User: Which surface of 8-oxo-dGTP diphosphatase from Pseudomonadota does this 63-residue minibinder cover?

Target: MRFRKEIQALPRPDHLIREPAMKVIAVVAGVIEDDRGQVLIARRHADSHAGGFWEFPGGKLEPGESAEQALRRELQEELGIEIHGVEPVASFSHRYPDRVIRLQAFRVLDYSGEVRACEGQPLQWVAVDALNTVGLLPADAPVVDALSRSADRISRSR

Starting binder: QLLSPRQQIEVVQNLPPEEGEKKMREFVDKMAKVNGLEGESEEKREKMFKDLMEMIPPKEEVQ

Here is the predicted structure of the unmutated complex.
Amino acid sequence: MRFRKEIQALPRPDHLIREPAMKVIAVVAGVIEDDRGQVLIARRHADSHAGGFWEFPGGKLEPGESAEQALRRELQEELGIEIHGVEPVASFSHRYPDRVIRLQAFRVLDYSGEVRACEGQPLQWVAVDALNTVGLLPADAPVVDALSRSADRISRSR
Amino acid sequence: QLLSPRQQIEVVQNLPPEEGEKKMREFVDKMAKVNGLEGESEEKREKMFKDLMEMIPPKEEVQ
Repeated sequence: MRFRKEIQALPRPDHLIREPAMKVIAVVAGVIEDDRGQVLIARRHADSHAGGFWEFPGGKLEPGESAEQALRRELQEELGIEIHGVEPVASFSHRYPDRVIRLQAFRVLDYSGEVRACEGQPLQWVAVDALNTVGLLPADAPVVDALSRSADRISRSR
Repeated sequence: QLLSPRQQIEVVQNLPPEEGEKKMREFVDKMAKVNGLEGESEEKREKMFKDLMEMIPPKEEVQ
């Protein structure tokens, strides 16, 4: 966003068309697989925005974090796992009327610990070809598209 | 048979408003069954319906 409230001179003239103010929120999501290639989804709390929909675990980046750092932090907080290596699955922007979500989804190559609902949210393991039958948050749908197209989950370290 | 929420939004955004609402309410009922939410209050189902309707992209282009 480039609106300046100015008690001083503007930094540069804007003879170009000004862009509308639009909040951009960077978000990360993790694709976590079990031994059978099912992926983990978590249900949003009923009282939150879009509560009751399912989503891939993850969250917003904090200032100064890389996407991988944010994913590691979020998955530790939400699931109690420590991830080891990630691989990009999808990167896209999703536009709402008042904001743009920049989502980066990563396949988790390996992890240690047992997946737990550390925040008390329902969790479920779902086959990729069944992801369209659950109530997945629409903003996460391109992740499903990418997973379905590749059909592939990287096999876990054999 | 059951569309994803994103797919349902794509269907509904191309329908007349009355038909779109009917289709989205039917979808919410189906989705609740799949997710084990048949016993959820009407209030929660109504919120889910409203959240989905808010996710439909606006048609800002002049026809």

Reply: It covers a largely nonpolar patch around target Phe53, Gly135 and Pro138, bordered by the polar Arg43, Ser48, Asn132 and Asp145. The structures and the effects of all binder mutations are computed predictions, with nothing measured experimentally.

User: What does the first trial, Leu3Lys/Lys47Arg/Leu52Glu, do?

Reply: Binder Leu3 grazes target Asn132, Lys47 hydrogen-bonds to the backbone of target Ser48, and Leu52 rests against target Phe53. With the mutations, predicted affinity is lower, and no reliable binding mode emerges. A carboxylate beside an aromatic ring may be costly, but its effect isn't isolated. The starting design remains the current lead.

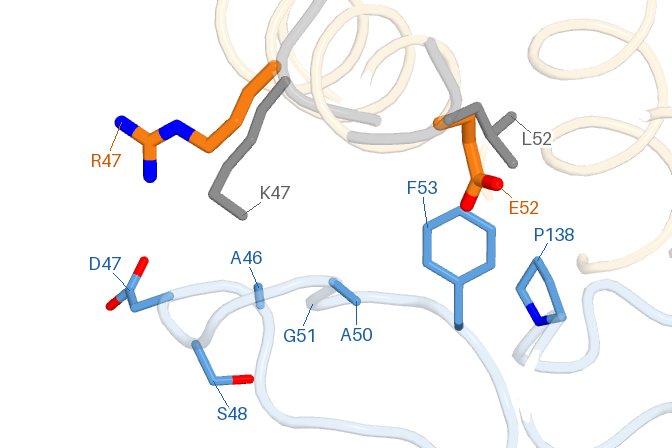
Lys47Arg and Leu52Glu overlaid on the earlier pose near target Ser48 and Phe53, with old side chains gray, new ones orange and target residues blue. The close-ups each come from a single predicted structure, whose polar contacts are dashed; the text counts only contacts that most of the models share.

User: What about Leu52Tyr alone?

Reply: This replaces the same leucine against target Phe53 and is computed to be unfavorable. The binder can't be placed with confidence. Both replacements tried here add a polar group, so the site may prefer a purely nonpolar side chain.

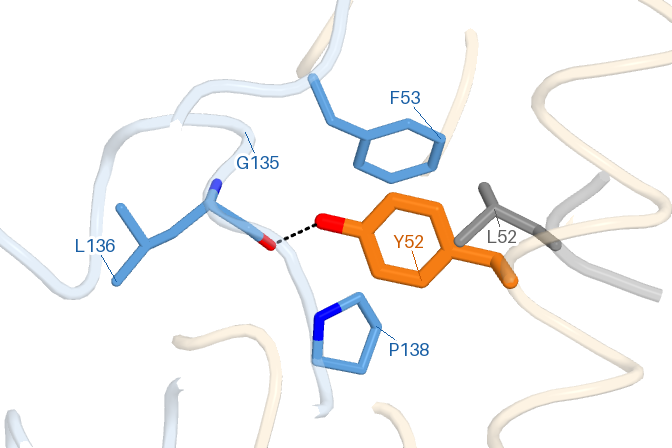
Leu52Tyr beside target Phe53 and Pro138.

User: And Asp51Met?

Reply: Binder Asp51 lies against target Ala50 and hydrogen-bonds to its backbone. Predicted affinity is lower with methionine. The pose is uncertain, but methionine is a poor substitute in that hydrogen bond, a plausible reason for the loss.

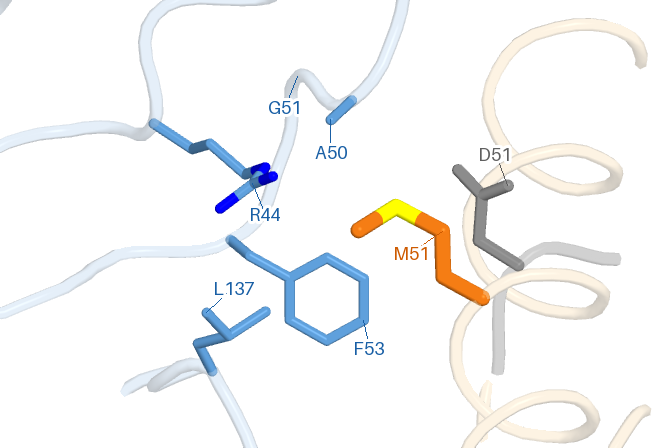
Asp51Met near target Ala50, Gly51 and Phe53.

User: How does Lys44Gln fare?

Reply: Lys44, in the binder's third helix, has no persistent contact with the target. The mutation is computed to be favorable, and this variant becomes the current lead. Glutamine finds no steady partner here either, so the contacts don't explain the gain.

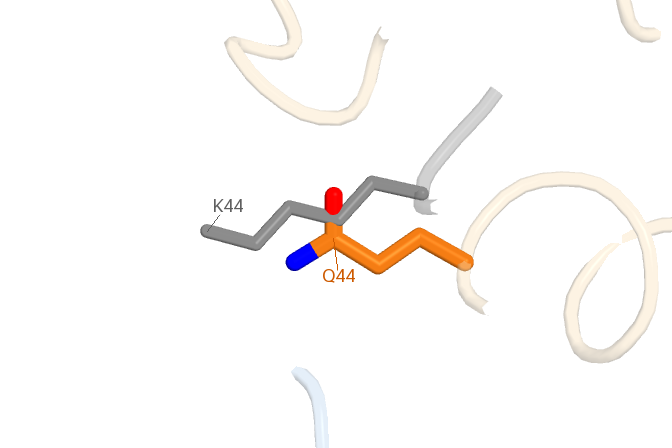
Lys44Gln, with no target residue close enough to draw.

User: What happens with Arg6Gln?

Reply: Arg6, in the binder's first helix, leans on target Pro138 and Ala141 and forms a salt bridge with target Asp145. Predicted affinity is about the same, so the current lead keeps arginine. Glutamine preserves both packing contacts without the salt bridge, suggesting that the charge pair adds little.

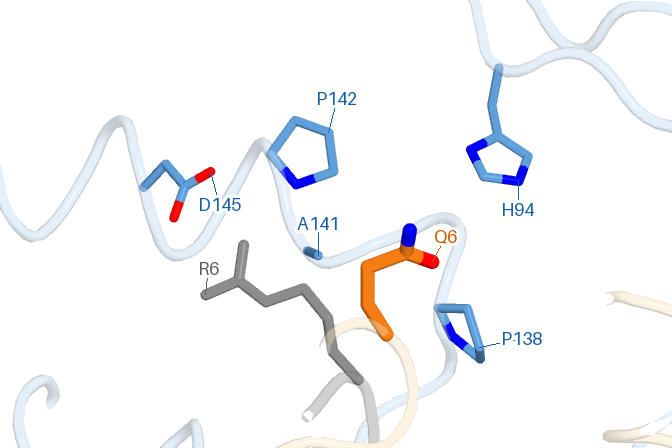
Arg6Gln near target Pro138, Ala141 and Asp145.

User: And Lys22Arg/Val28Ile?

Reply: Both sit in the binder's second helix, and neither original residue steadily touches the target. Predicted affinity is higher, and both mutations carry forward. Arg22 still has no partner, while Ile28 just reaches target Phe53. Elsewhere, binder Asn35 hydrogen-bonds to the backbone of target Val134, and binder Gln44 meets target Ala46. Isoleucine's extra carbon may fill space beside the ring, though neither mutation is tested alone.

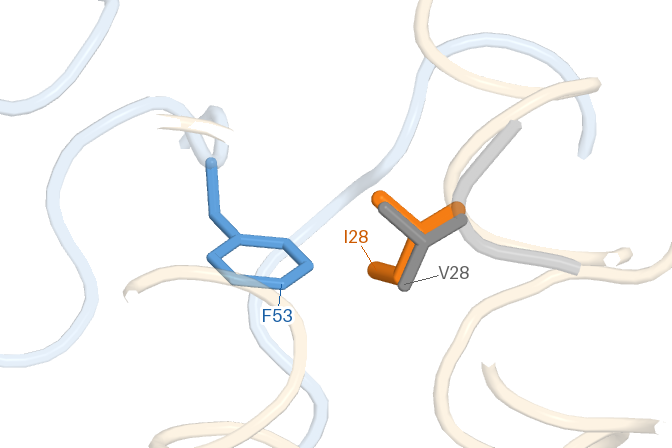
Val28Ile beside target Phe53.

User: What does Leu3Thr/Met55Phe do?

Reply: Binder Leu3 brushes target Asn132, and Met55, in the third helix, sits against target Tyr96 and Pro138. The pair is computed to be unfavorable and is dropped. Thr3 keeps the light touch, while Phe55 contacts target Pro138 and Ala139. Binder Asn35 switches hydrogen-bond partners, and Gln44 loses a bond to the backbone of target Gly51. A rigid ring may fit less easily than flexible methionine, but threonine could contribute too.

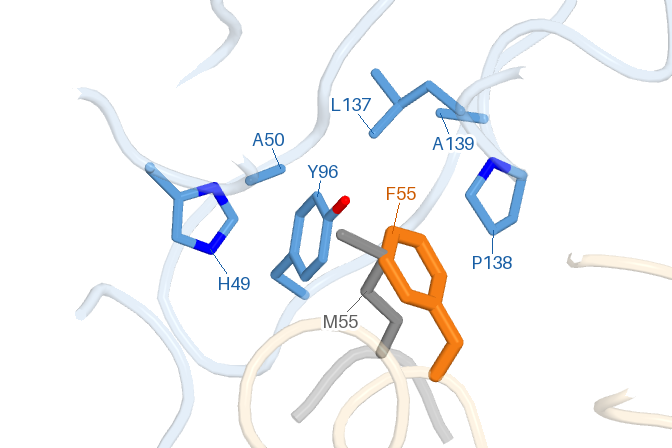
Met55Phe among target Tyr96, Pro138 and Ala139.

User: How about Pro5Val/Arg6Glu/Met31Glu?

Reply: Binder Pro5 nestles among target Phe53, Gly135, Leu136 and Pro138. Arg6 has its packing and its salt bridge to target Asp145, and Met31 covers target Phe53 and Gly135. Predicted affinity is far lower, with no dependable pose. Glu6 may repel the aspartate, Glu31 would bring charge onto a nonpolar patch, and valine lacks proline's ring. Their shares can't be separated.

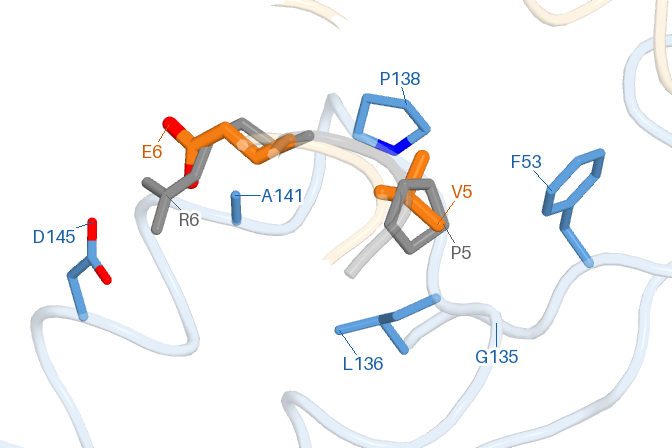
Pro5Val and Arg6Glu near target Phe53, Pro138 and Asp145.

User: And Arg6Lys?

Reply: The arginine being replaced again touches target Pro138, Ala141 and Asp145. This swap is computed to be roughly neutral and isn't kept. Lysine retains the packing but forms no salt bridge, another hint that the bridge is dispensable.

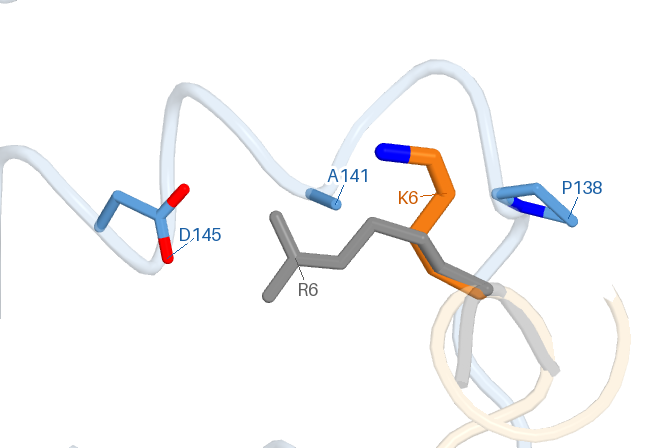
Arg6Lys beside target Pro138, Ala141 and Asp145.

User: What comes of Arg6Phe/Met55Phe?

Reply: Binder Arg6 starts with those same contacts, and Met55 with target Tyr96 and Pro138. The combination is computed to be strongly unfavorable, and the binder's placement becomes unclear. The loss exceeds that in the earlier trial containing Met55Phe, so a ring at binder position 6 may add a penalty, perhaps through crowding.

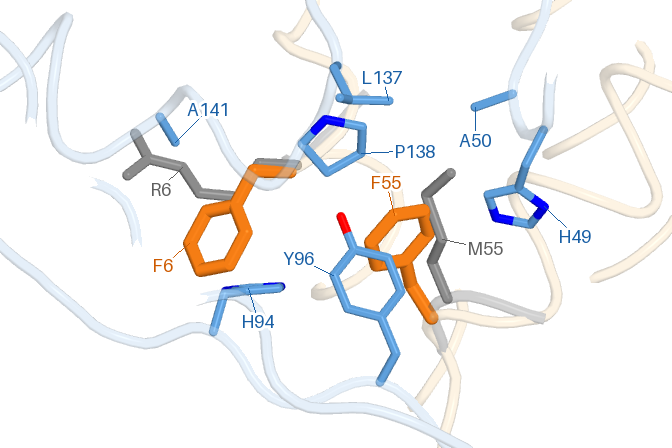
Arg6Phe and Met55Phe near target Tyr96, Pro138 and Ala141.

User: What about Phe27His?

Reply: Phe27, in the binder's second helix, makes no lasting target contact. With histidine, predicted affinity is higher, making this the current lead. His27 lightly touches target Gly135, and the pose shifts. Binder Leu2 gains target Val134, Pro5 trades target Phe53 and Gly135 for Ala141, and Arg6 leaves target Pro138. Binder Gln8 now hydrogen-bonds to the backbone of target Leu136. The benefit probably comes more from this reseating than from histidine's own slight contact.

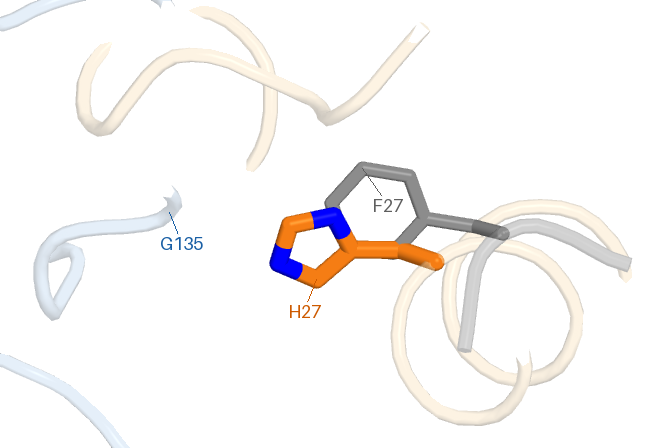
Phe27His beside target Gly135.

User: And Gly20Ala?

Reply: Gly20, also in the binder's second helix, has no regular target partner. Predicted affinity is essentially unchanged, so glycine stays. Alanine has no partner either, and the few contact changes elsewhere, including a lost hydrogen bond from binder Asn35 to target Arg43, appear to have little net effect.

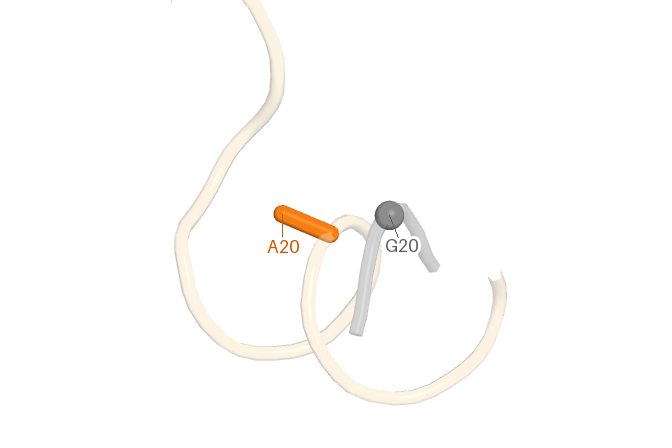
Gly20Ala, with no target residue within drawing range.

User: How does Val11Ile/His27Phe turn out?

Reply: Binder Val11 lacks a steady target contact, while His27 grazes target Gly135. Predicted affinity is lower, and the current lead stands. Neither new residue engages the target, but the pose shifts: binder Pro5 returns to target Phe53 and Gly135, while Leu2 and Gln8 lose their recently gained contacts. This reversal suggests that histidine supports the newer seating, although Val11Ile may also matter.

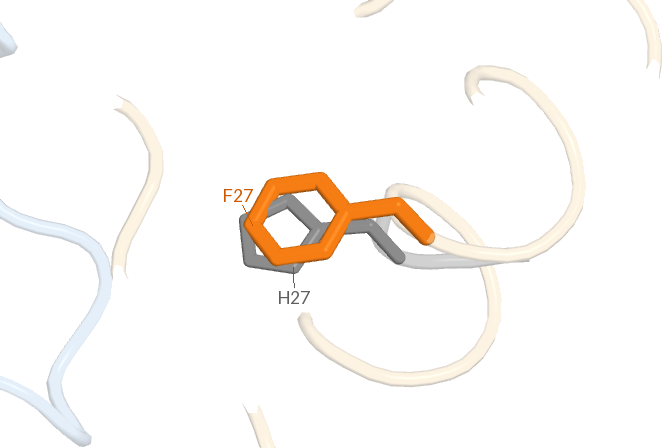
His27Phe, with the old binder overlaid on the new pose and no target residue near enough to show.

User: What does Ile56Phe do?

Reply: Ile56, in the loop after the binder's third helix, rests on target Pro138. Phenylalanine is computed to be unfavorable. It keeps that contact and also reaches target His94 and Ala139, but the binder moves, and its Asn35 loses hydrogen bonds and packing with target Arg43. The larger ring seems to gain local contact at the expense of polar interactions elsewhere.

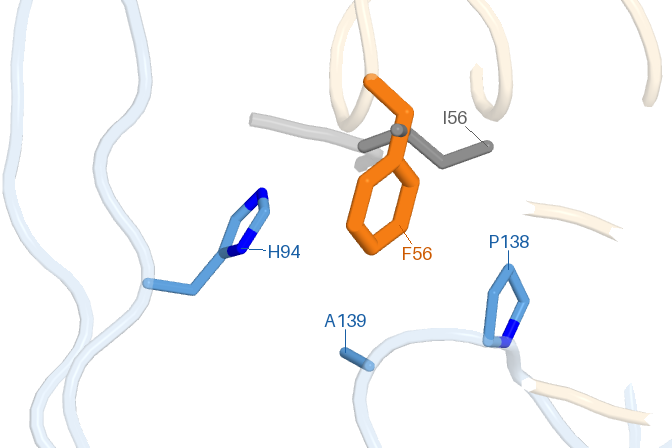
Ile56Phe near target His94, Pro138 and Ala139.

User: And Leu2Met/Pro5Tyr?

Reply: Binder Leu2 lies on target Val134, and Pro5 fits against target Leu136, Pro138 and Ala141. Predicted affinity is much lower. In a shifted pose, Met2 meets target Thr133, and Tyr5 retains only target Pro138 and Ala141. Binder Gln8 loses its hydrogen bond and packing, and Arg6 its salt bridge. Tyrosine's bulk may displace the first helix, though this trial can't apportion the loss.

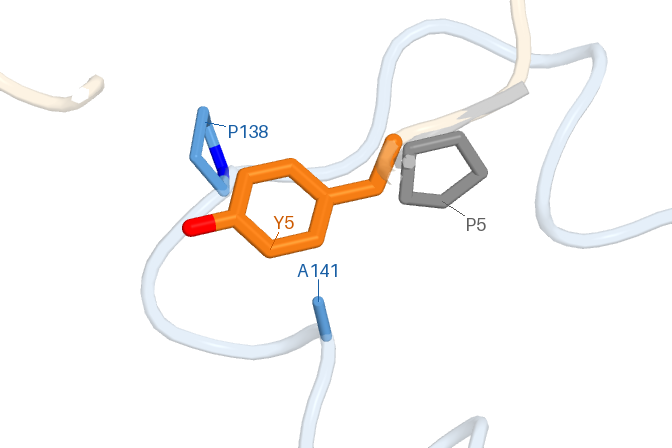
Pro5Tyr near target Pro138 and Ala141, with the old binder overlaid on the new pose.

User: What happens with Arg6Gln/Gln7Glu/Ala32Leu?

Reply: Binder Arg6 now touches target Ala141 and pairs with target Asp145, while Gln7 and Ala32 have no stable target contacts. Together the mutations are computed to be favorable, and all three join the current lead. Gln6 only skims target Ala141, and Glu7 and Leu32 find no steady partners. Binder Asn35 gains packing with target Trp54, and binder Met48 with target Gly52, while some other contacts lapse. Subtle repacking may be responsible, but no single mutation can be credited.

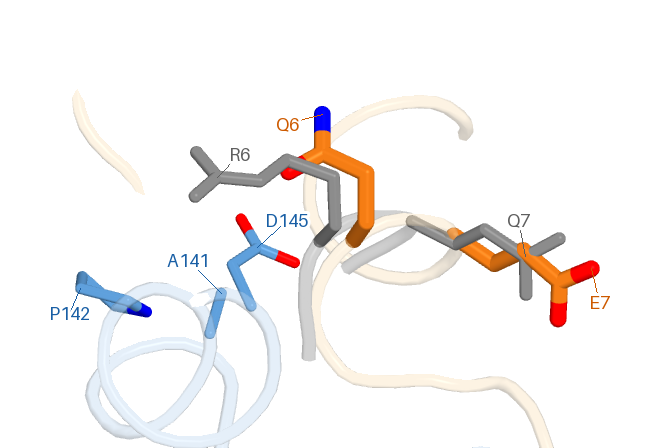
Arg6Gln and Gln7Glu with target Ala141, Pro142 and Asp145.

User: And Pro5Tyr by itself?

Reply: Binder Pro5 still sits against target Leu136, Pro138 and Ala141. With tyrosine, predicted affinity is lower, so proline stays. Tyr5 misses target Leu136, binder Ser4 leaves target Asn132, and binder Gln8 again loses its hydrogen bond and packing. New contacts from binder Asn35 and Met55 apparently don't compensate. Compact proline probably lets the first helix lie close enough for Gln8 to reach the target backbone.

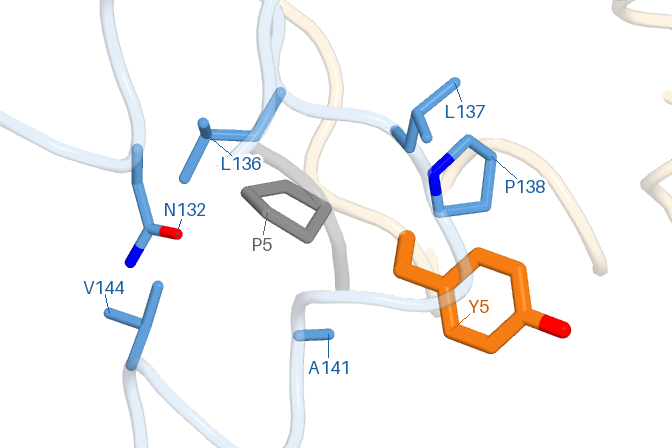
Pro5Tyr among target Asn132, Leu136, Pro138 and Ala141.

User: Which design is best overall?

Reply: The one carrying Arg6Gln/Gln7Glu/Lys22Arg/Phe27His/Val28Ile/Ala32Leu/Lys44Gln. Its predicted affinity is far higher than the starting binder's, and its interface is modelled with confidence.

Final binder: QLLSPQEQIEVVQNLPPEEGERKMREHIDKMLKVNGLEGESEEQREKMFKDLMEMIPPKEEVQ

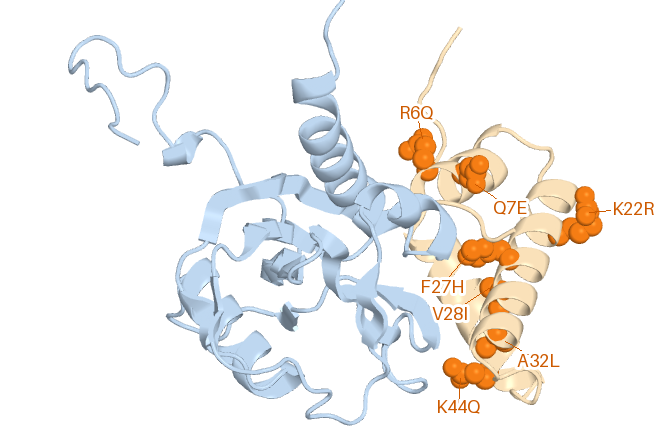
The final complex, with the target pale blue, the binder pale orange and side chains that differ from the start as orange spheres.

User: So what does this target want from a binder?

Reply: The predictions favor nonpolar, nonaromatic side chains around two target residues. Binder Ile28, Met31, Met48 and Leu52 cover target Phe53, while binder Pro5, Ile9, Leu52, Met55 and Ile56 surround target Pro138.

Around that core they favor hydrogen-bonding side chains. Binder Gln8, Gln44, Lys47 and Asp51 reach the backbone of target Leu136, Ala46, Ser48 and Ala50, respectively, and binder Asn35 bonds to target Arg43 and Trp54. Several of these roles rest on the modelled structure alone. Histidine is preferred over phenylalanine at binder position 27, apparently for the pose it supports, whereas a salt bridge to target Asp145 looks optional.

The predictions argue against removing binder Asp51 or placing aromatic rings at binder positions 5, 52 and 56, even when a ring adds contacts. Less certainly, since the mutations came in groups, they also disfavor phenylalanine at 6 and 55 and glutamate at 6, 31 and 52.